# Fitting a helical minibinder to a charged, tyrosine-rich surface

The site considered here, on the 14 kDa phosphohistidine phosphatase from Trichuris, poses a mixed chemical problem. Acidic and basic side chains lie beside loops rich in tyrosine. A binder has to cover aromatic surface while giving polar groups a substitute for the water it displaces.

The target sequence: MNKCSLLFSETAMDSVPNVVIDEGTFKYVIVEITDGKSKKSIVRGFRACEYHDDILEEIKPDLLEKKLSFKCTGGGRIYHDSLQKKIEVYGYSQAYGKADHELAVKKLSECFPGYSVSVRQGDHY

The starting binder, a helical design of 64 residues: NIIRRILRRIVEILRERMRRIEREEERVKRRGLTEEVEREVDRIHARYVIVRHLARRIIRILAQ

Structure prediction before any mutation:
């Protein structure tokens, strides 16, 4: 599990990593979180989660404890191979729609310097 | 009161609907591990999510 952007946290919002993903192939979501003053989008994906909704159920307790509201803005799938330093994003969620994959690529690139991060070309599920 | 009894009855109907969707999902999973099956399972599960959301909203009303 890779965590990114946790350094010195000044607010509850700042304490939530921008990206947390596993190794391999798994479903992912983009989640917009807010404390009522500001917003940010975070990327989450876990091999143990069979459905996009499972990812939301996994992260919900921490967000609620921090008094953060959240909304899933879309989903898809991630391929993450740390040996090749390669990440691809693709697909969509039946429940939540297609994620903004370019936004995901931007956030992943910031968290994984030196990686090849891209939207997988073609009609992939 | 009568309204709360109706809402509790609706929650139980939604719980049964969720169980039926789960069984449908399991039946489709038994077809195999192809991409086509995965798409159909995910589509079925999306219905489950909607029903669960509705049930949770009613439960929150009942907790007030």
């Amino acid at each position: 599990m890779n965590k990114c952007s946790l350094l010195f946290s000044e607010t509850a919002m700042d304490s939530v990593p921008n990206v947390v993903i596993d190794e391999g192939t798994f479903k992912y979501v983009i989640v917009e979180i807010t404390d009522g003053k500001s917003k940010k989008s975070i990327v989450r994906g876990f091999r143990a989660c069979e459905y996009h909704d499972d990812i939301l159920e996994e992260i919900k307790p921490d967000l609620l404890e921090k008094k953060l509201s959240f909304k899933c803005t879309g989903g898809g799938r991630i391929y993450h191979d740390s040996l090749q330093k390669k990440i691809e994003v693709y697909g969509y969620s039946q429940a939540y729609g297609k994620a903004d994959h370019e936004l995901a690529v931007k956030k992943l690139s910031e968290c994984f310097p030196g990686y090849s991060v891209s939207v997988r070309q073609g009609d992939h599920y | 009161n009568i309204i709360r009894r109706i809402l509790r009855r609706i929650v139980e109907i939604l719980r049964e609907r969720m169980r039926r969707i789960e069984r449908e999902e399991e039946r489709v999973k038994r077809r195999g591990l192809t991409e086509e099956v995965e798409r159909e399972v995910d589509r079925i599960h999306a219905r489950y999510v909607i029903v669960r959301h509705l049930a949770r909203r009613i439960i929150r009303i009942l907790a007030q």

All structures and outcomes here are computational predictions, and none has been checked at the bench. Each variant is made from, and compared with, the working design, meaning the best design so far.

## 1. R30A

Q: Binder Arg30, in helix 1, has no lasting contact with the target. What happens when it becomes alanine?

A: Predicted affinity is essentially unchanged, and the substitution is not kept. Ala30 also has no steady partner, which probably explains the indifference.

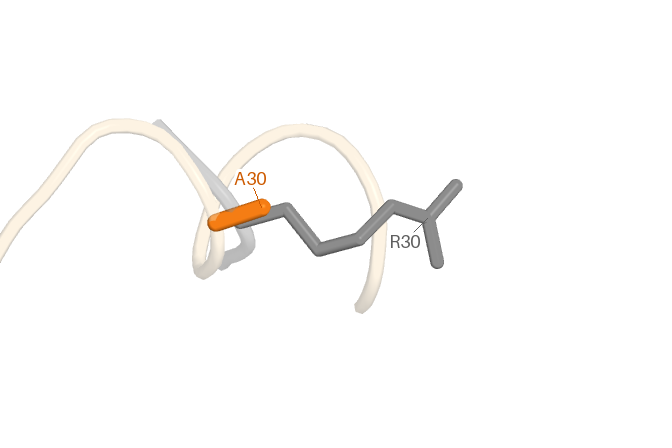
R30A, with no target residue near enough to draw; close-ups show the old side chain in gray, the new one in orange and target residues in blue. These views use one predicted model apiece and draw its polar contacts as dashes; the text goes by what most predictions agree on, which may be fewer bonds.

## 2. H45Q

Q: Binder His45, in helix 2, rests against target Tyr51. Can glutamine take its place?

A: Computed binding goes down sharply, so His45 stays. The variant cannot be placed reliably on the target. Glutamine offers similar polarity but no ring, suggesting that the ring matters.

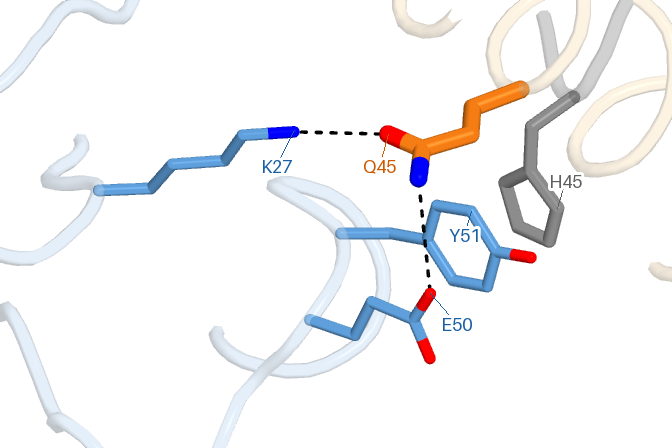
H45Q beside target Lys27, Glu50 and Tyr51.

## 3. H45K

Q: What if lysine replaces binder His45 against target Tyr51?

A: This variant is predicted to bind far more weakly and is dropped. Its position on the target is uncertain, but a flexible, charged chain may be a poor stand-in for a flat ring.

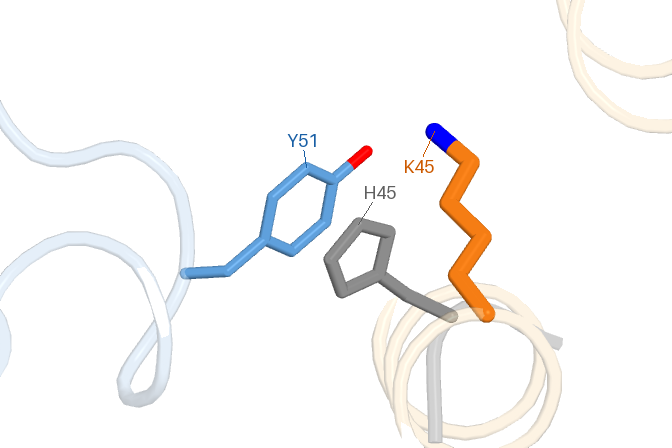
H45K laid onto the earlier design's pose, with target Tyr51.

## 4. D42E

Q: Binder Asp42, in helix 2, forms a salt bridge with target Lys27, touches Gln94 and Tyr125, and hydrogen-bonds to Tyr125. How does the longer glutamate fare?

A: Predicted affinity falls steeply, and Asp42 is retained. Glu42 preserves the salt bridge and packing but loses the hydrogen bond to target Tyr125. The extra methylene probably pushes the carboxylate out of position.

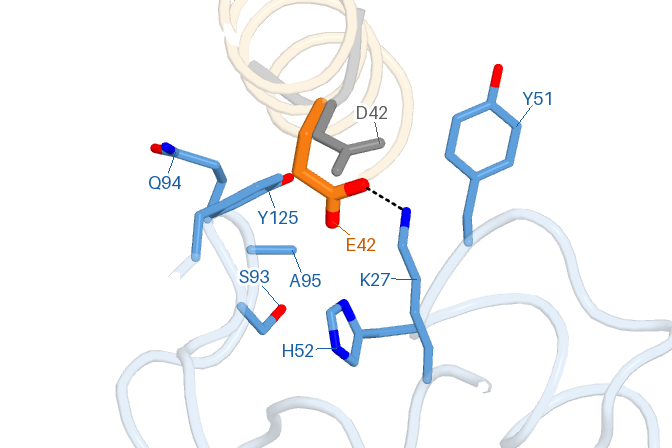
D42E among target residues including Lys27, Gln94 and Tyr125.

## 5. H45V

Q: Would a small hydrophobic valine serve where binder His45 meets target Tyr51?

A: The substitution is predicted to be strongly deleterious and is set aside. No dependable binding geometry emerges. Valine lacks a ring, and its beta-branched shape may also suit the helix poorly.

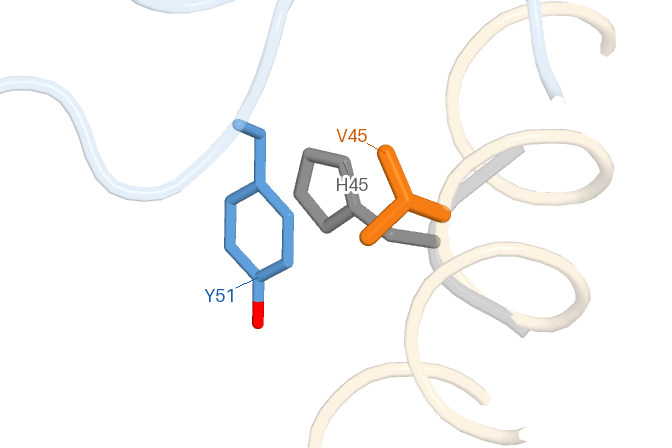
H45V laid onto the earlier design's pose, next to target Tyr51.

## 6. H45I

Q: Isoleucine offers more hydrocarbon surface than valine. Can it replace binder His45 beside target Tyr51?

A: Computed binding drops a long way, again without a trustworthy placement, and His45 remains. With polar, charged and aliphatic replacements all faring badly, histidine's particular shape and chemistry seem to be what this spot favors.

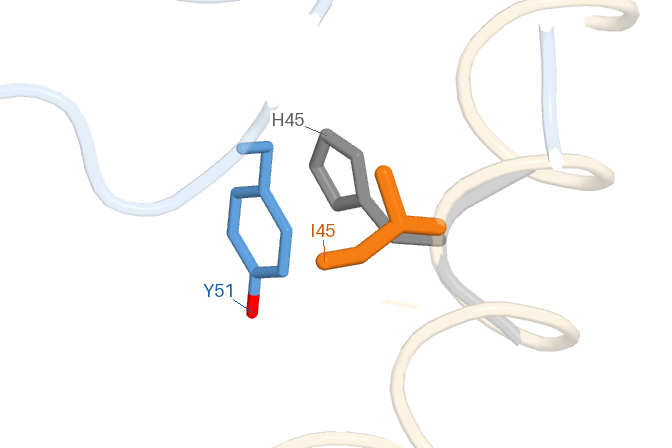
H45I overlaid on the earlier design's pose, with target Tyr51.

## 7. D42P

Q: What does proline do in place of binder Asp42, the partner of target Lys27, Gln94 and Tyr125?

A: Much weaker binding is predicted, and the variant is discarded. The complex is too uncertain to read contacts from. Proline removes the carboxylate and lacks a backbone NH, so it probably disturbs helix 2 as well.

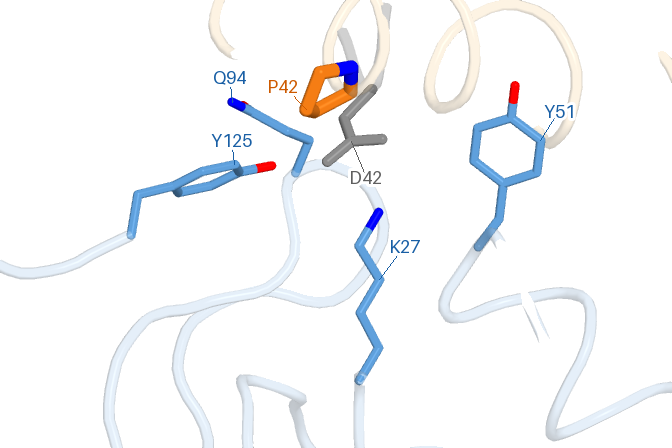
D42P laid onto the earlier design's pose, with target Lys27, Tyr51, Gln94 and Tyr125.

## 8. D42Q

Q: Can neutral glutamine stand in for binder Asp42 and its polar links to target Lys27 and Tyr125?

A: Predicted affinity falls substantially, so aspartate stays. Gln42 hydrogen-bonds to the backbone of target Glu50 and touches Tyr51, Gln94 and Tyr125, while binder Glu38 takes up the salt bridge to target Lys27. As with glutamate, the hydrogen bond to target Tyr125 is gone. Position 42 appears to need a short acidic side chain.

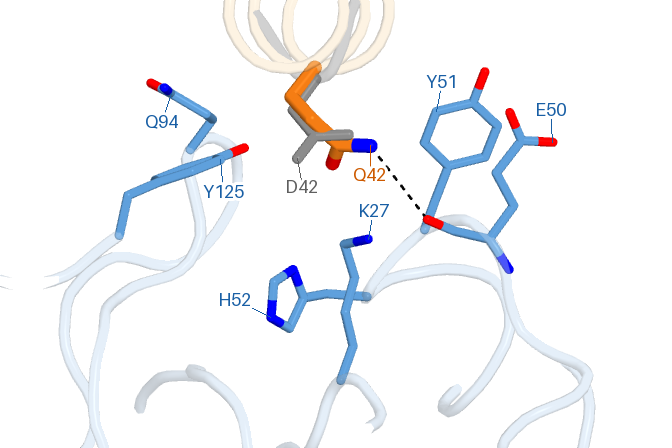
D42Q with target residues including Lys27, Glu50, Tyr51 and Tyr125.

## 9. R43M

Q: Binder Arg43, in helix 2, only grazes target Gln94. Does methionine make a difference?

A: The substitution is predicted to be neutral and is not carried forward. Met43 does settle against target Gln94, but that contact apparently brings little net benefit.

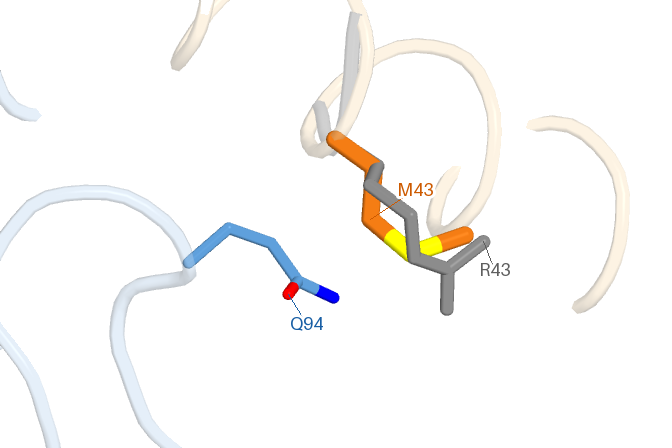
R43M beside target Gln94.

## 10. R39Y

Q: Binder Arg39, in helix 2, lies against target Tyr125. What follows when it becomes tyrosine?

A: Predicted affinity rises, and R39Y enters the working design. Tyr39 hydrogen-bonds to target Tyr92, makes a backbone hydrogen bond with Gln94, and nestles against Gln94 and Tyr125. Meanwhile, binder Glu35 and Glu38 lose contact with target Tyr125, and binder Asp42 with target Gln94. A rigid ring tipped with a hydroxyl probably suits these polar, aromatic loops well enough to outweigh the losses.

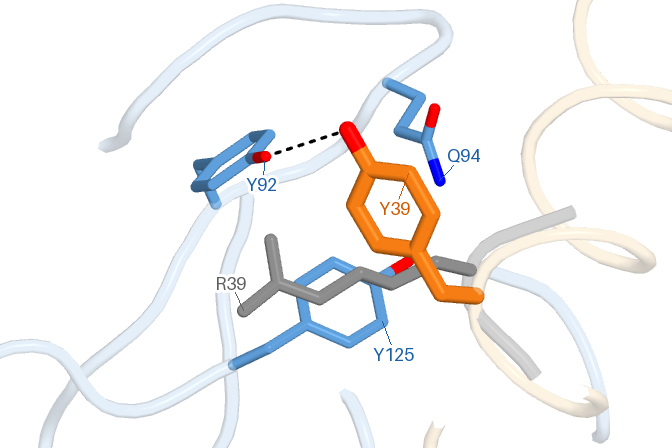
R39Y with target Tyr92, Gln94 and Tyr125.

## 11. R52K

Q: Binder Arg52, in helix 2, forms salt bridges with Asp53 and Glu57 on a target helix. How does lysine compare?

A: The variant is predicted to bind more tightly, so R52K joins R39Y in the working design. Lys52 keeps the same salt bridges. Nearby, binder Val49 gains contact with target Ala95 and Tyr96, and binder His53 hydrogen-bonds to target Tyr96. The slimmer cation may let this stretch of helix sit closer to the target loop.

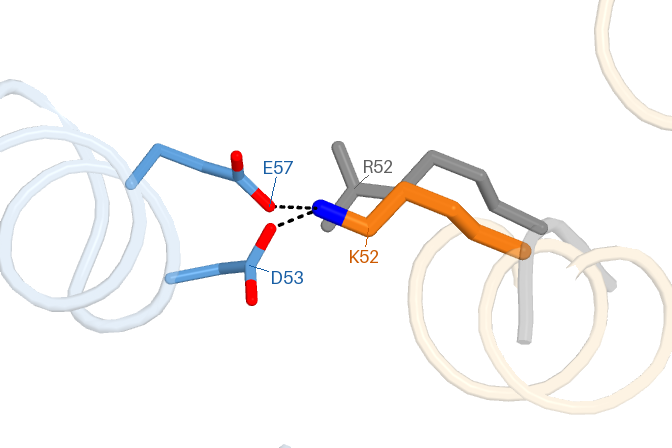
R52K facing target Asp53 and Glu57.

## 12. V41A

Q: Binder Val41, in helix 2, leans on target Tyr51. What is the effect of trimming it to alanine?

A: Computed binding holds about level, and Val41 stays. Ala41 only brushes target Tyr51, and binder Lys29 loses its hydrogen bond to that residue. Binder Asp42 now touches the same tyrosine, which may compensate.

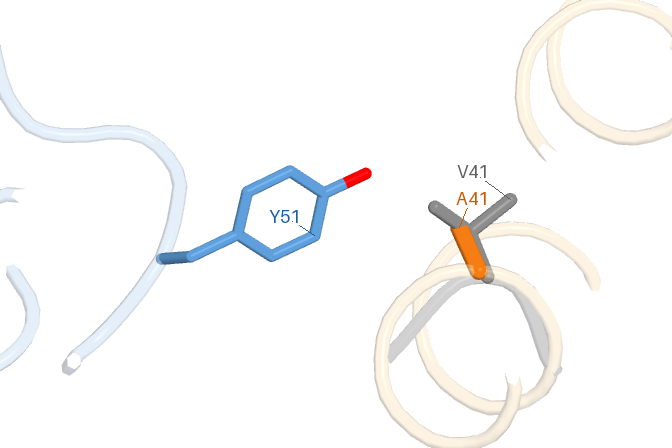
V41A next to target Tyr51.

## 13. K29I

Q: From helix 1, binder Lys29 forms a salt bridge with target Glu50 and a hydrogen bond with Tyr51. What does isoleucine do here?

A: Predicted affinity falls markedly, and the substitution is rejected. Ile29 makes no persistent contact with the target. Since V41A loses the same hydrogen bond at little cost, the salt bridge may be the more important loss.

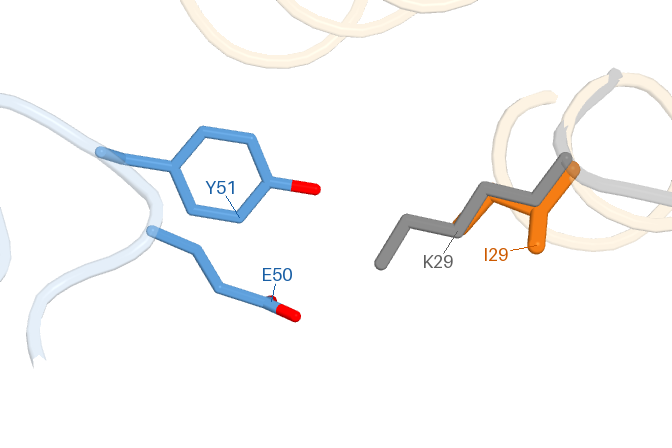
K29I with target Glu50 and Tyr51.

## 14. R30A

Q: Binder Arg30 still lacks a steady target partner. How does alanine behave there with R39Y and R52K in place?

A: Once more it is predicted to be neutral, and it is left out. Ala30 does not engage the target either, so this position appears to lie outside the interface.

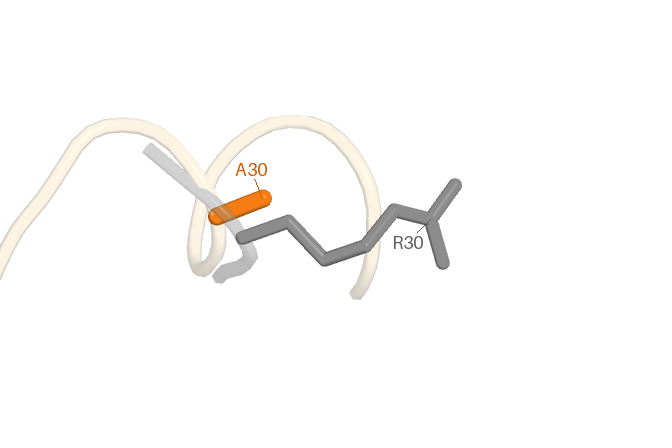
R30A, with no target residue within drawing range.

## 15. E16A

Q: Binder Glu16, in helix 1, makes no regular contact with the target. Does swapping its charge for alanine's methyl group matter?

A: Predicted affinity hardly moves, and Glu16 is retained. Ala16 likewise finds no stable partner, so the charge probably contributes little to the modelled binding.

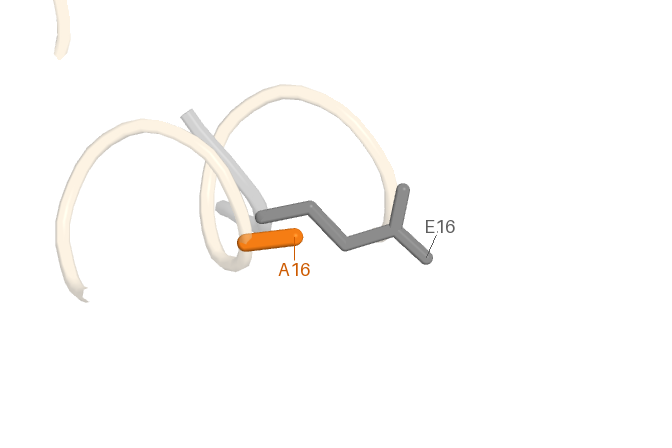
E16A, with no target residue close enough to show.

## 16. V49L

Q: Binder Val49, in helix 2, sits against target Asp53, Ala95 and Tyr96. How does the larger leucine fare?

A: Computed binding goes down heavily, and Val49 stays. Leu49 touches only target Asp53. Binder Tyr39 and His53 lose their hydrogen bonds to target Tyr92 and Tyr96, respectively, and binder Lys52 loses its salt bridge to target Glu57, although binder Glu35 regains contact with target Tyr125. Such scattered changes suggest that the added bulk shifts the whole helix.

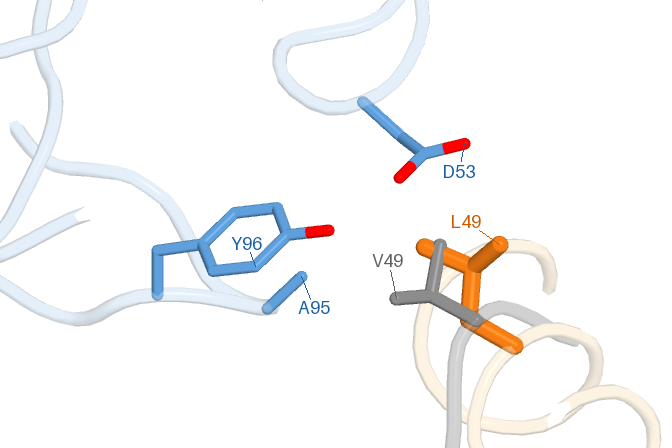
V49L among target Asp53, Ala95 and Tyr96.

## The resulting design

The best design overall carries R39Y/R52K. It is predicted to bind far more tightly than the starting binder, and its interface is modelled with confidence.

Its sequence: NIIRRILRRIVEILRERMRRIEREEERVKRRGLTEEVEYEVDRIHARYVIVKHLARRIIRILAQ

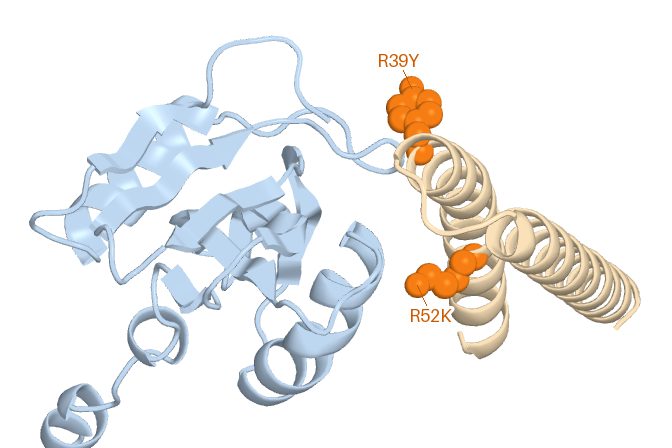
The whole final complex, with the target in pale blue, the binder in pale orange and the R39Y/R52K side chains as orange spheres.

## What this target wants from a binder

The predictions favor an interface carried mainly by binder helix 2. Toward the target's aromatic loops, they favor histidine at binder position 45 against target Tyr51, and tyrosine at 39 reaching target Tyr92, Gln94 and Tyr125. At binder position 49, compact valine is preferred beside target Asp53, Ala95 and Tyr96.

Charged positions appear to need the proper shape as well as the proper sign. The predictions prefer aspartate at binder position 42, linking target Lys27 and Tyr125, and lysine over arginine at 52, facing target Asp53 and Glu57. From helix 1, they favor binder Lys29 paired with target Glu50. Binder Glu25, Glu38, Ala46, His53 and Arg56 also contact the target, but their preferences are untested.

The computed results argue against lengthening or neutralizing binder Asp42, putting proline there, trading His45 for a side chain without a ring, enlarging Val49 to leucine, or making Lys29 hydrophobic. The substitutions tried at binder positions 16, 30, 41 and 43 leave predicted affinity about where it was.